# Side-chain replacements in a minibinder against a Saprospira DUF7793 protein

The target was a DUF7793 domain-containing protein from Saprospira.

Target sequence: MKKEVNTDLARVWALSPNLMKEVYYRTKANDIALVREHIRLCHETFGLKKYYITDIRLLKSASREAREYMRNHSGAAAAAIIVGGGLSKMVGNMYMSFSKPLYPTRIFRDEKKAIAWLVEQGAEAPKNMQR

Starting binder sequence (75 residues): LIELMKEFLEELKEAYLEEDPEDVLEFFKLLVEDFREEIEEHGGANKEELLEALRDMIEEFLEYVQEVREEEENS

Backbone model:
Amino acid sequence: MKKEVNTDLARVWALSPNLMKEVYYRTKANDIALVREHIRLCHETFGLKKYYITDIRLLKSASREAREYMRNHSGAAAAAIIVGGGLSKMVGNMYMSFSKPLYPTRIFRDEKKAIAWLVEQGAEAPKNMQR
Amino acid sequence: LIELMKEFLEELKEAYLEEDPEDVLEFFKLLVEDFREEIEEHGGANKEELLEALRDMIEEFLEYVQEVREEEENS
């Protein structure tokens, strides 16, 4: 079963029954209304306690309010955050340092390593990745 | 906490050279707000020392920005 949702902030789809990939296509995640709707749509589509690969390479800022909402309401089992250089990396570090996620979260630059780590946490590996 | 300020300051300087300056300055404002709130909530007996360290971080970054802008004007 293929599931996909496009929110105002990101495209999100399943790589396996319990592993989702989300790619942010905005440079700012400062509007709390958009964050709330993003989370609602993900929960409606995929449910709770899923593993997420969260690609924030385009993201340049995220407000404290937005980050805390994500921390408190994401309901993820674990998350691997994919960062680029510059501000994307700093946004990831800001989230880790100040918002302190309530579930296992780790920053990566390499998606393959991120998937491997999430599988260790309980995610089901995507079939096309395991050759 | 002071070590974290030093780490972010180094990253800010690098980002200022790689990214749009306006985006970096916007991020900087959010970062300062985060540190201020953390110090107010969890600074305890060290609050004044931490606020002084935060002021030092702000001054150092703004001086760096001015130096970079002056070099660009001279090139």

The target site centred on a helical, largely hydrophobic surface formed by Leu87, Met90, Asn93, Met94, Ser97 and Phe98. Around it lay polar loops and the basic side chains of Lys28, Lys60, Arg64, Arg67 and Lys100. The binder faced this site with its first two helices and the loop between them.

All structures and binding effects described here were predicted by computation, and none was measured experimentally. A script chose the replacements, and each variant was compared with its parent, the best design up to that point.

## Polar positions on the two helices

The first variant combined E11L, F28L and E33D, and there was reason to expect weaker binding. On helix 1, binder Glu11 had lain against target Met90 and hydrogen-bonded to Asn93. Leucine touched both, as well as target Lys89, but could not form the hydrogen bond. Binder positions 28 and 33, on helix 2, made no lasting target contact before or after, although an indirect effect could not be excluded. The starting design remained the parent.

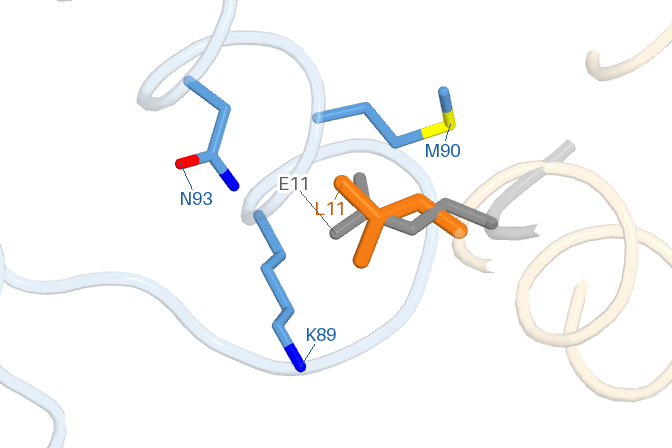
Binder replacement E11L beside target Lys89, Met90 and Asn93, with the old side chain in gray, the new one in orange and target residues in blue. Each close-up shows one of several predicted models, with close polar atoms joined by dashes; only those that persist from model to model count as bonds in the text.

With D23M, L30I and D34L, all on helix 2, the modelled interaction lost strength against the parent. Binder Asp23 had formed a salt bridge with target Lys60, and binder Asp34 another with target Arg67. Their hydrophobic successors still touched the target but had no charge to pair, while Ile30 gave up the leucine's contact with target Ser63. Binder Leu31, Glu37 and Glu38 also lost contacts. Removing acids from a basic rim was a plausible cause, though no replacement was isolated.

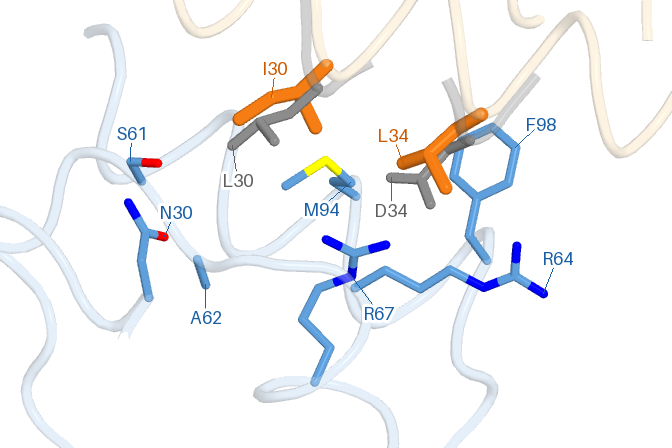
Binder replacements D34L and L30I among target Asn30, Ser61, Arg64, Arg67, Met94 and Phe98.

The E37I replacement seemed, in the prediction, to help. Glu37, on binder helix 2, had rested against target Arg64 and formed a salt bridge with it. Isoleucine kept the contact without the charge, and the neighbouring binder Glu38 gained a salt bridge to target Lys100. Nonpolar packing along the arginine side chain, together with the new ion pair, may have outweighed the bridge that was lost. This variant became the parent.

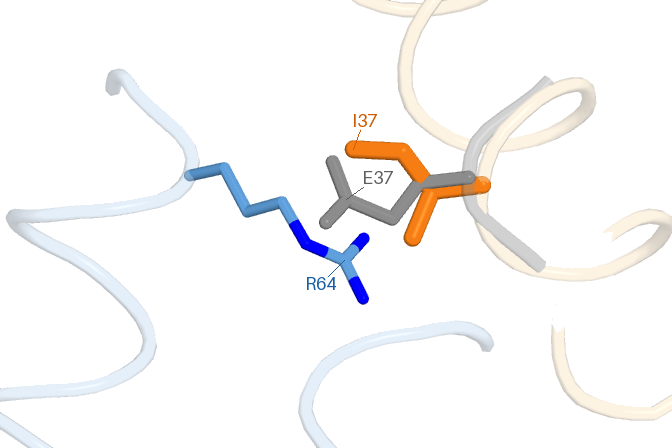
Binder replacement E37I next to target Arg64.

Variant E11L, a single replacement in the new parent, was predicted to lower affinity. Binder position 11 touched target Met90 whether it held glutamate or leucine, and this parent showed no hydrogen bond from it to target Asn93. Elsewhere, target Lys60 switched its salt bridge from binder Glu19 to Asp23. These contacts did not clearly explain the decline, and Glu11 was kept.

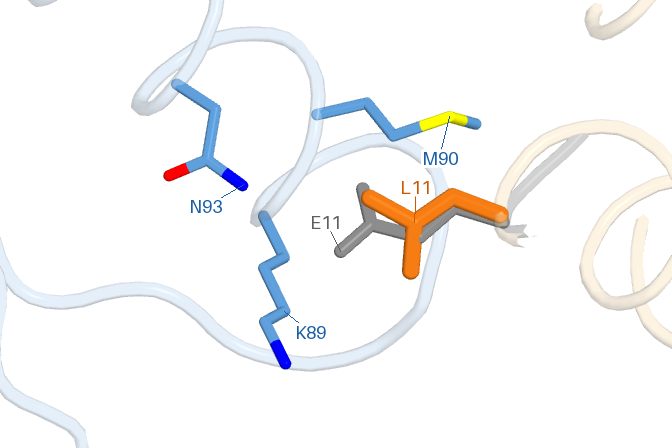
Binder replacement E11L with target Lys89, Met90 and Asn93.

## The hydrophobic centre and its border

According to the prediction, the variant carrying F8S, D23W and L31W bound far worse than the parent. Phe8, on binder helix 1, had sat among target Met90, Asn93, Met94 and Phe98, whereas serine only grazed Met90. On helix 2, Leu31 had packed against target Met94 and Phe98, but the larger tryptophan made only marginal contact with Met90 and Met94. Binder Trp23 reached target Thr27, Lys28 and Lys60. Those peripheral gains probably could not compensate for looser packing at the centre.

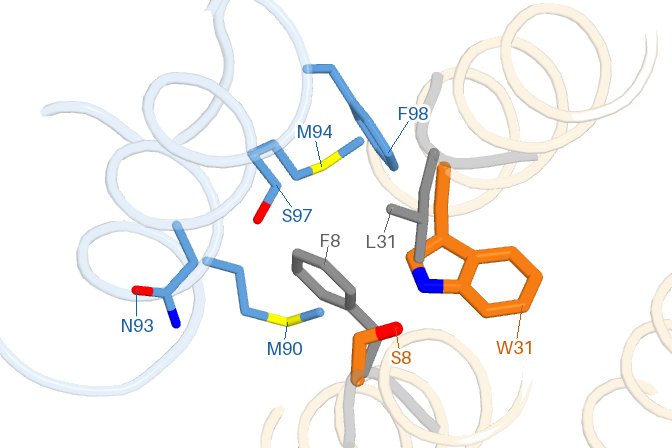
Binder replacements F8S and L31W facing target Met90, Asn93, Met94, Ser97 and Phe98.

Owing to F8I, L30K and D34E together, the modelled complex weakened greatly. Binder Ile8 scarcely reached target Met90 and Phe98, and Lys30 only brushed target Asn30 and Ser61. Binder Glu34 preserved the salt bridges that aspartate had made with target Arg64 and Arg67, although both it and binder Leu31 lost touch with target Phe98. The missing aromatic ring, shared with the previous variant, was a likely contributor, but a lysine near the basic rim might also have been costly.

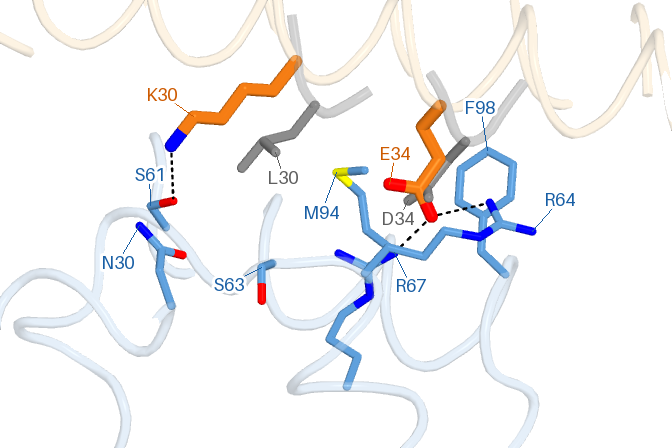
Binder replacements D34E and L30K with target Asn30, Ser61, Arg64, Arg67, Met94 and Phe98.

For L30E alone, there was reason to expect weaker binding. Binder Leu30 had lightly touched target Ser61, Ala62, Ser63 and Met94. Glutamate was similarly loose against target Ser63, Arg64 and Met94 and formed no salt bridge, while the bridge from binder Glu38 to target Lys100 disappeared. A charge at an interface gives up some of its hydration, and this one may have paid that cost without finding a partner.

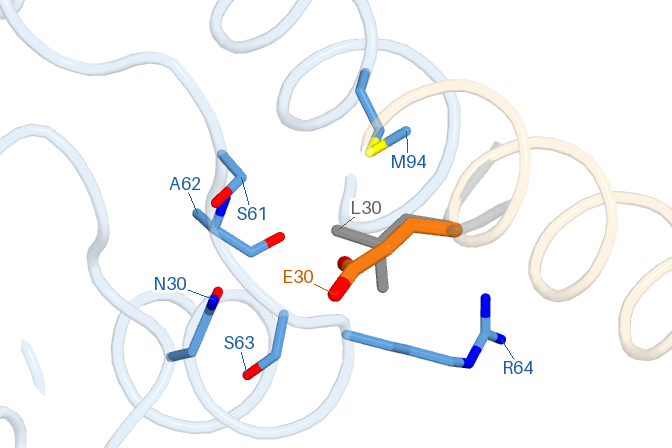
Binder replacement L30E near target Ser61, Ala62, Ser63, Arg64 and Met94.

## Helix 1 and the connecting loop

The predicted interaction of the L4K variant kept roughly the strength of the parent. Leu4, near the start of binder helix 1, had contacted target Ser97 and Phe98, and lysine retained only Ser97. Its long aliphatic stem may have partly stood in for leucine at this edge of the site. The replacement was not carried forward.

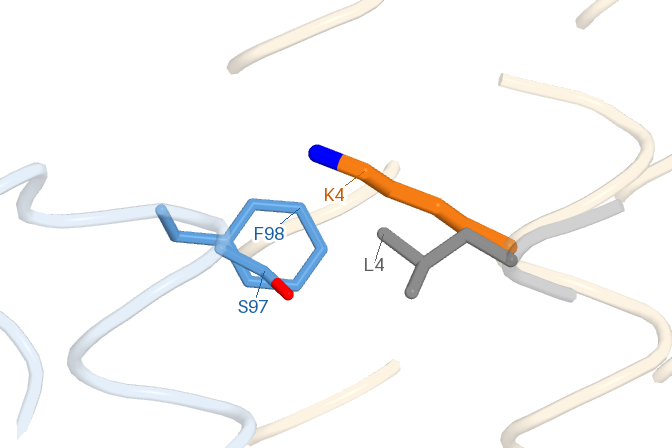
Binder replacement L4K beside target Ser97 and Phe98.

The combination of E11L, E19D and L25F seemed to hurt predicted binding. In the binder loop, Asp19 kept the glutamate's packing against target Leu87 and its hydrogen bond to that residue's backbone, but lost the salt bridge to target Lys60. Binder Leu11 touched target Met90 and Asn93, and position 25 stayed clear of the target. New contacts from binder Ala15 and Glu18 to target Gly86 did not rescue the variant. Because E11L alone had been unfavourable in this parent, the decline could not be assigned to E19D.

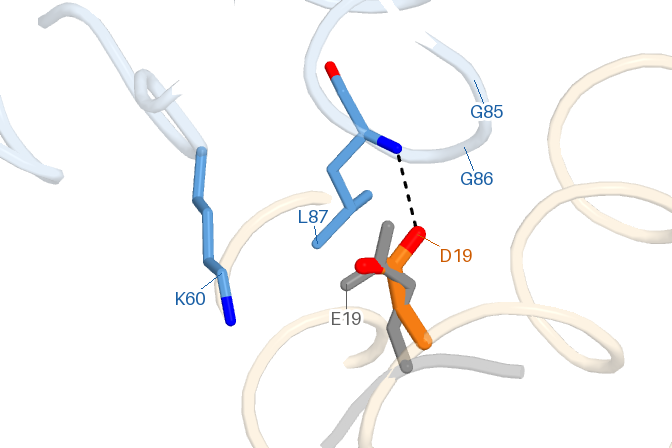
Binder replacement E19D with target Lys60, Gly85, Gly86 and Leu87.

Variant L4A was computed to be affinity-lowering. Alanine lost both of the leucine's contacts, with target Ser97 and Phe98, and binder Phe8 gained target Ser97 while losing Met90. Set beside the tolerated lysine, this suggested that position 4 needed some side-chain length in this parent, perhaps partly to keep Phe8 seated.

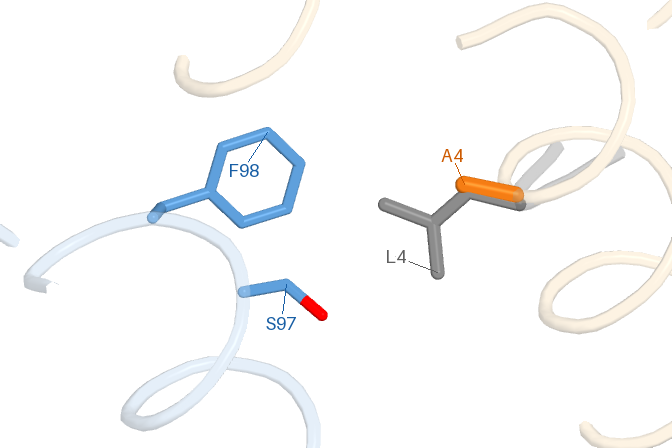
Binder replacement L4A beside target Ser97 and Phe98.

According to the prediction, the E11S variant bound about as well as the parent. Like glutamate, serine touched target Met90, and binder Asp23 gained a salt bridge to target Lys60. A negative charge at position 11 therefore appeared dispensable. The parent still carried only E37I.

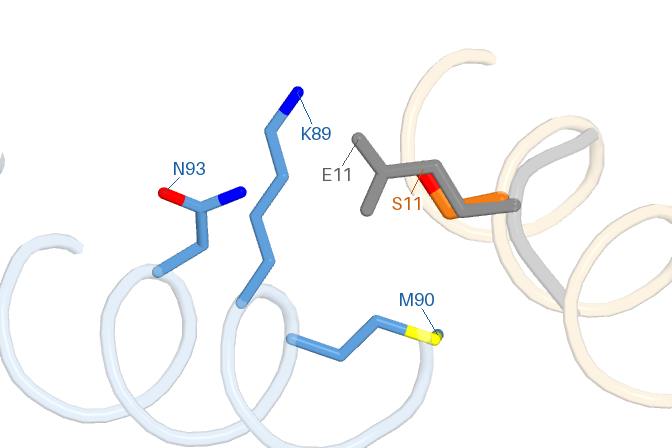
Binder replacement E11S near target Lys89, Met90 and Asn93.

## The middle of helix 2 and the loop

Owing to F27V, the modelled complex strengthened. Binder Phe27 had packed against target Leu87, Met90, Val91 and Met94, whereas valine kept the first two and added Ser61. Binder Phe8 gained contact with target Ser97 and binder Ala15 with target Gly86, although Leu4 lost target Phe98. The smaller hydrophobic residue may have let the helices settle more favourably on the site. F27V joined E37I in the parent.

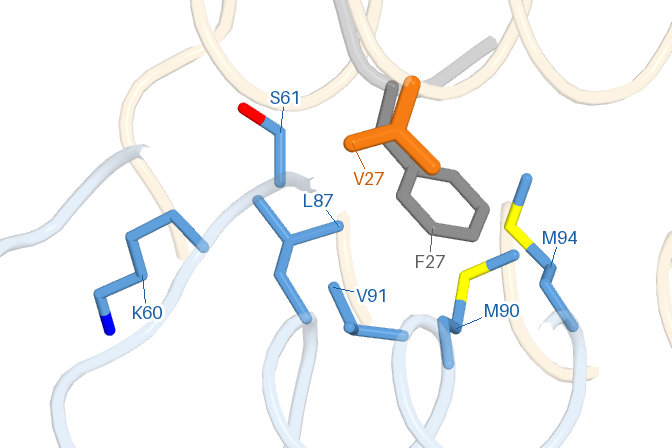
Binder replacement F27V among target Ser61, Leu87, Met90, Val91 and Met94.

There was reason to expect that L31Y weakened binding. Where binder Leu31 had fitted against target Met94 and Phe98, tyrosine only skimmed Met94. Contacts from binder Leu4 to target Ser97 and from binder Glu19 to target Gly86 also vanished. As with the earlier tryptophan, a bulky, rigid ring seemed poorly matched to the space that leucine filled.

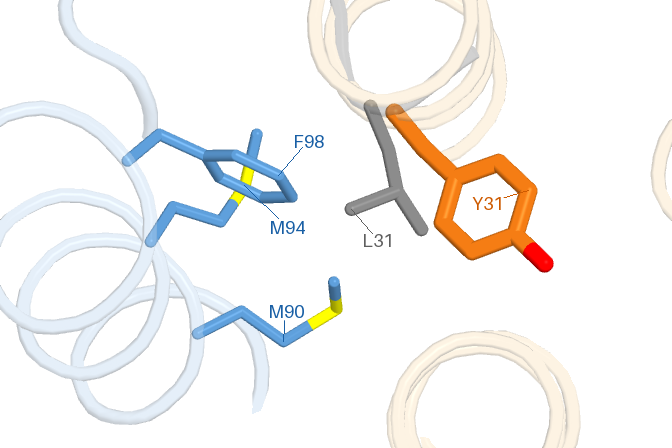
Binder replacement L31Y facing target Met90, Met94 and Phe98.

With L1M, E19D and L30Q, the predicted interaction gained strength over the parent. This time binder Asp19 held the salt bridge to target Lys60 as well as the hydrogen bond to the Leu87 backbone. Gln30 exchanged the leucine's packing against target Ser63 for light contacts with Asn30, Ser61, Ala62, Ser63 and Met94, a mostly polar patch that might suit a neutral amide. Binder position 1 had no lasting target contact in either form. Elsewhere, binder Asp23 paired with target Lys28 and Val27 reached target Met94, while Leu4 left target Ser97. No single replacement could be credited, and all three were carried forward.

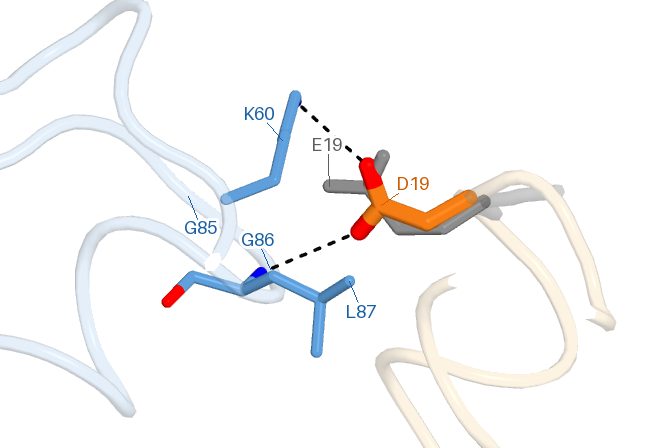
Binder replacement E19D beside target Lys60, Gly85, Gly86 and Leu87.

## Positions facing the target helix

The F8I replacement, now made alone, seemed to hurt predicted binding severely. Binder Phe8 had spanned target Met90, Asn93, Met94, Ser97 and Phe98. Isoleucine retained only Phe98, which in turn lost its contact with binder Leu31. Hydrophobicity alone was apparently insufficient, probably because a short, branched side chain could not offer the broad face that an aromatic ring presents to methionines.

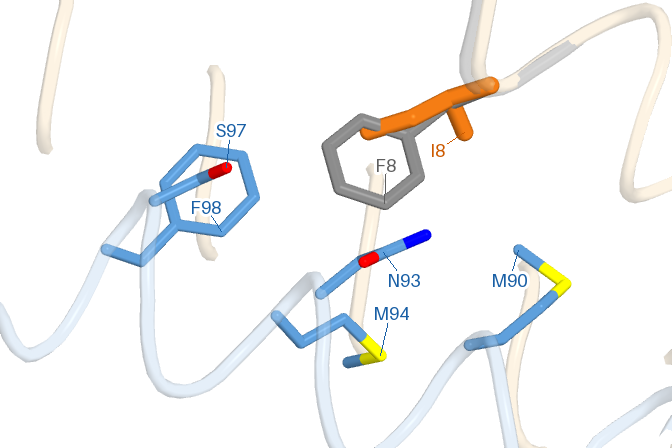
Binder replacement F8I among target Met90, Asn93, Met94, Ser97 and Phe98.

The variant combining A15F, D19E and L31Y was predicted to lower affinity sharply. On binder helix 1, Phe15 extended the alanine's contacts with target Gly86 and Leu87 to Gly85 and Met90. However, binder Glu19 lacked both the salt bridge to target Lys60 and the hydrogen bond to the Leu87 backbone, and Tyr31 again hardly touched target Met94. L31Y had already been unfavourable alone, whereas glutamate had made both polar contacts in earlier designs. The added bulk at position 15 may therefore have displaced the binder loop.

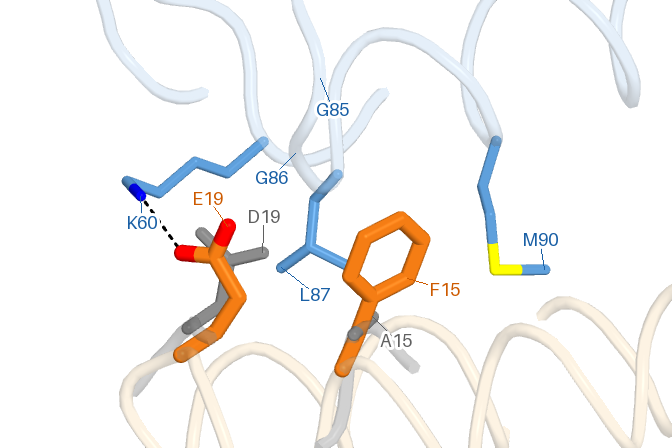
Binder replacements A15F and D19E with target Lys60, Gly85, Gly86, Leu87 and Met90.

According to the prediction, E11L in the current parent made essentially no difference to binding. Leucine lay against target Lys89, Met90 and Asn93, giving up the glutamate's hydrogen bond to Asn93. Binder Leu4 regained target Ser97, while binder Asp23 and Glu26 lost polar links to target Lys28 and Asn30, respectively. Since E11L had been unfavourable earlier, its effect appeared to depend on the surrounding sequence. It was not retained.

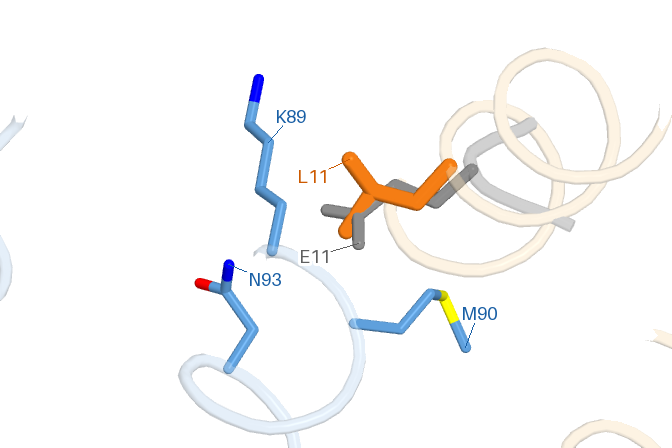
Binder replacement E11L against target Lys89, Met90 and Asn93.

## The interface as a whole

The best design carried L1M, E19D, F27V, L30Q and E37I. It was predicted to bind far better than the starting design, and its interface was modelled with confidence.

Final binder sequence: MIELMKEFLEELKEAYLEDDPEDVLEVFKQLVEDFRIEIEEHGGANKEELLEALRDMIEEFLEYVQEVREEEENS

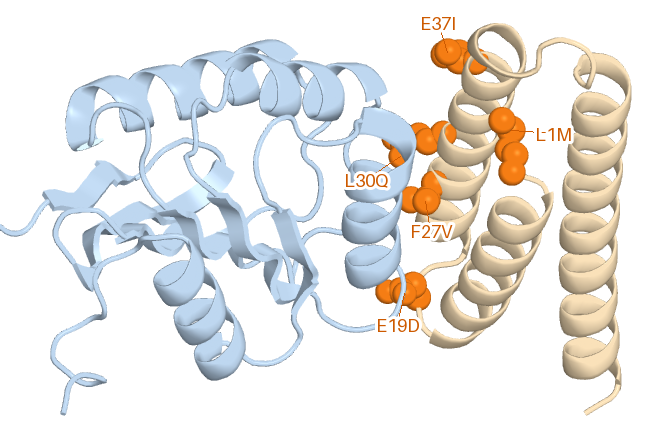
The final complex, with the target in pale blue, the binder in pale orange and side chains that differ from the start as orange spheres.

The predictions favoured a closely fitted hydrophobic centre against target Leu87, Met90, Met94 and Phe98. On the binder, this meant an aromatic ring at position 8, leucine at 31 and the smaller valine at 27, supported by Leu12, Ala15, Val24 and Phe35. Around that centre, the favoured design set binder acids against target bases: Asp19 with Lys60, Asp23 and Glu26 with Lys28, Asp34 with Arg64 and Arg67, and Glu38 with Lys100. Binder Asp19 also hydrogen-bonded to the backbone of target Leu87.

Not every rim position called for a charge, since the predictions preferred isoleucine at binder position 37 and an uncharged residue at 30. They argued most strongly against removing the Phe8 ring, and also against tyrosine at 31 and alanine at 4, while leucine at 11 never brought a gain. On the less certain evidence of combined replacements, they also disfavoured a bulky residue at 15 and the loss of the acids at 23 and 34.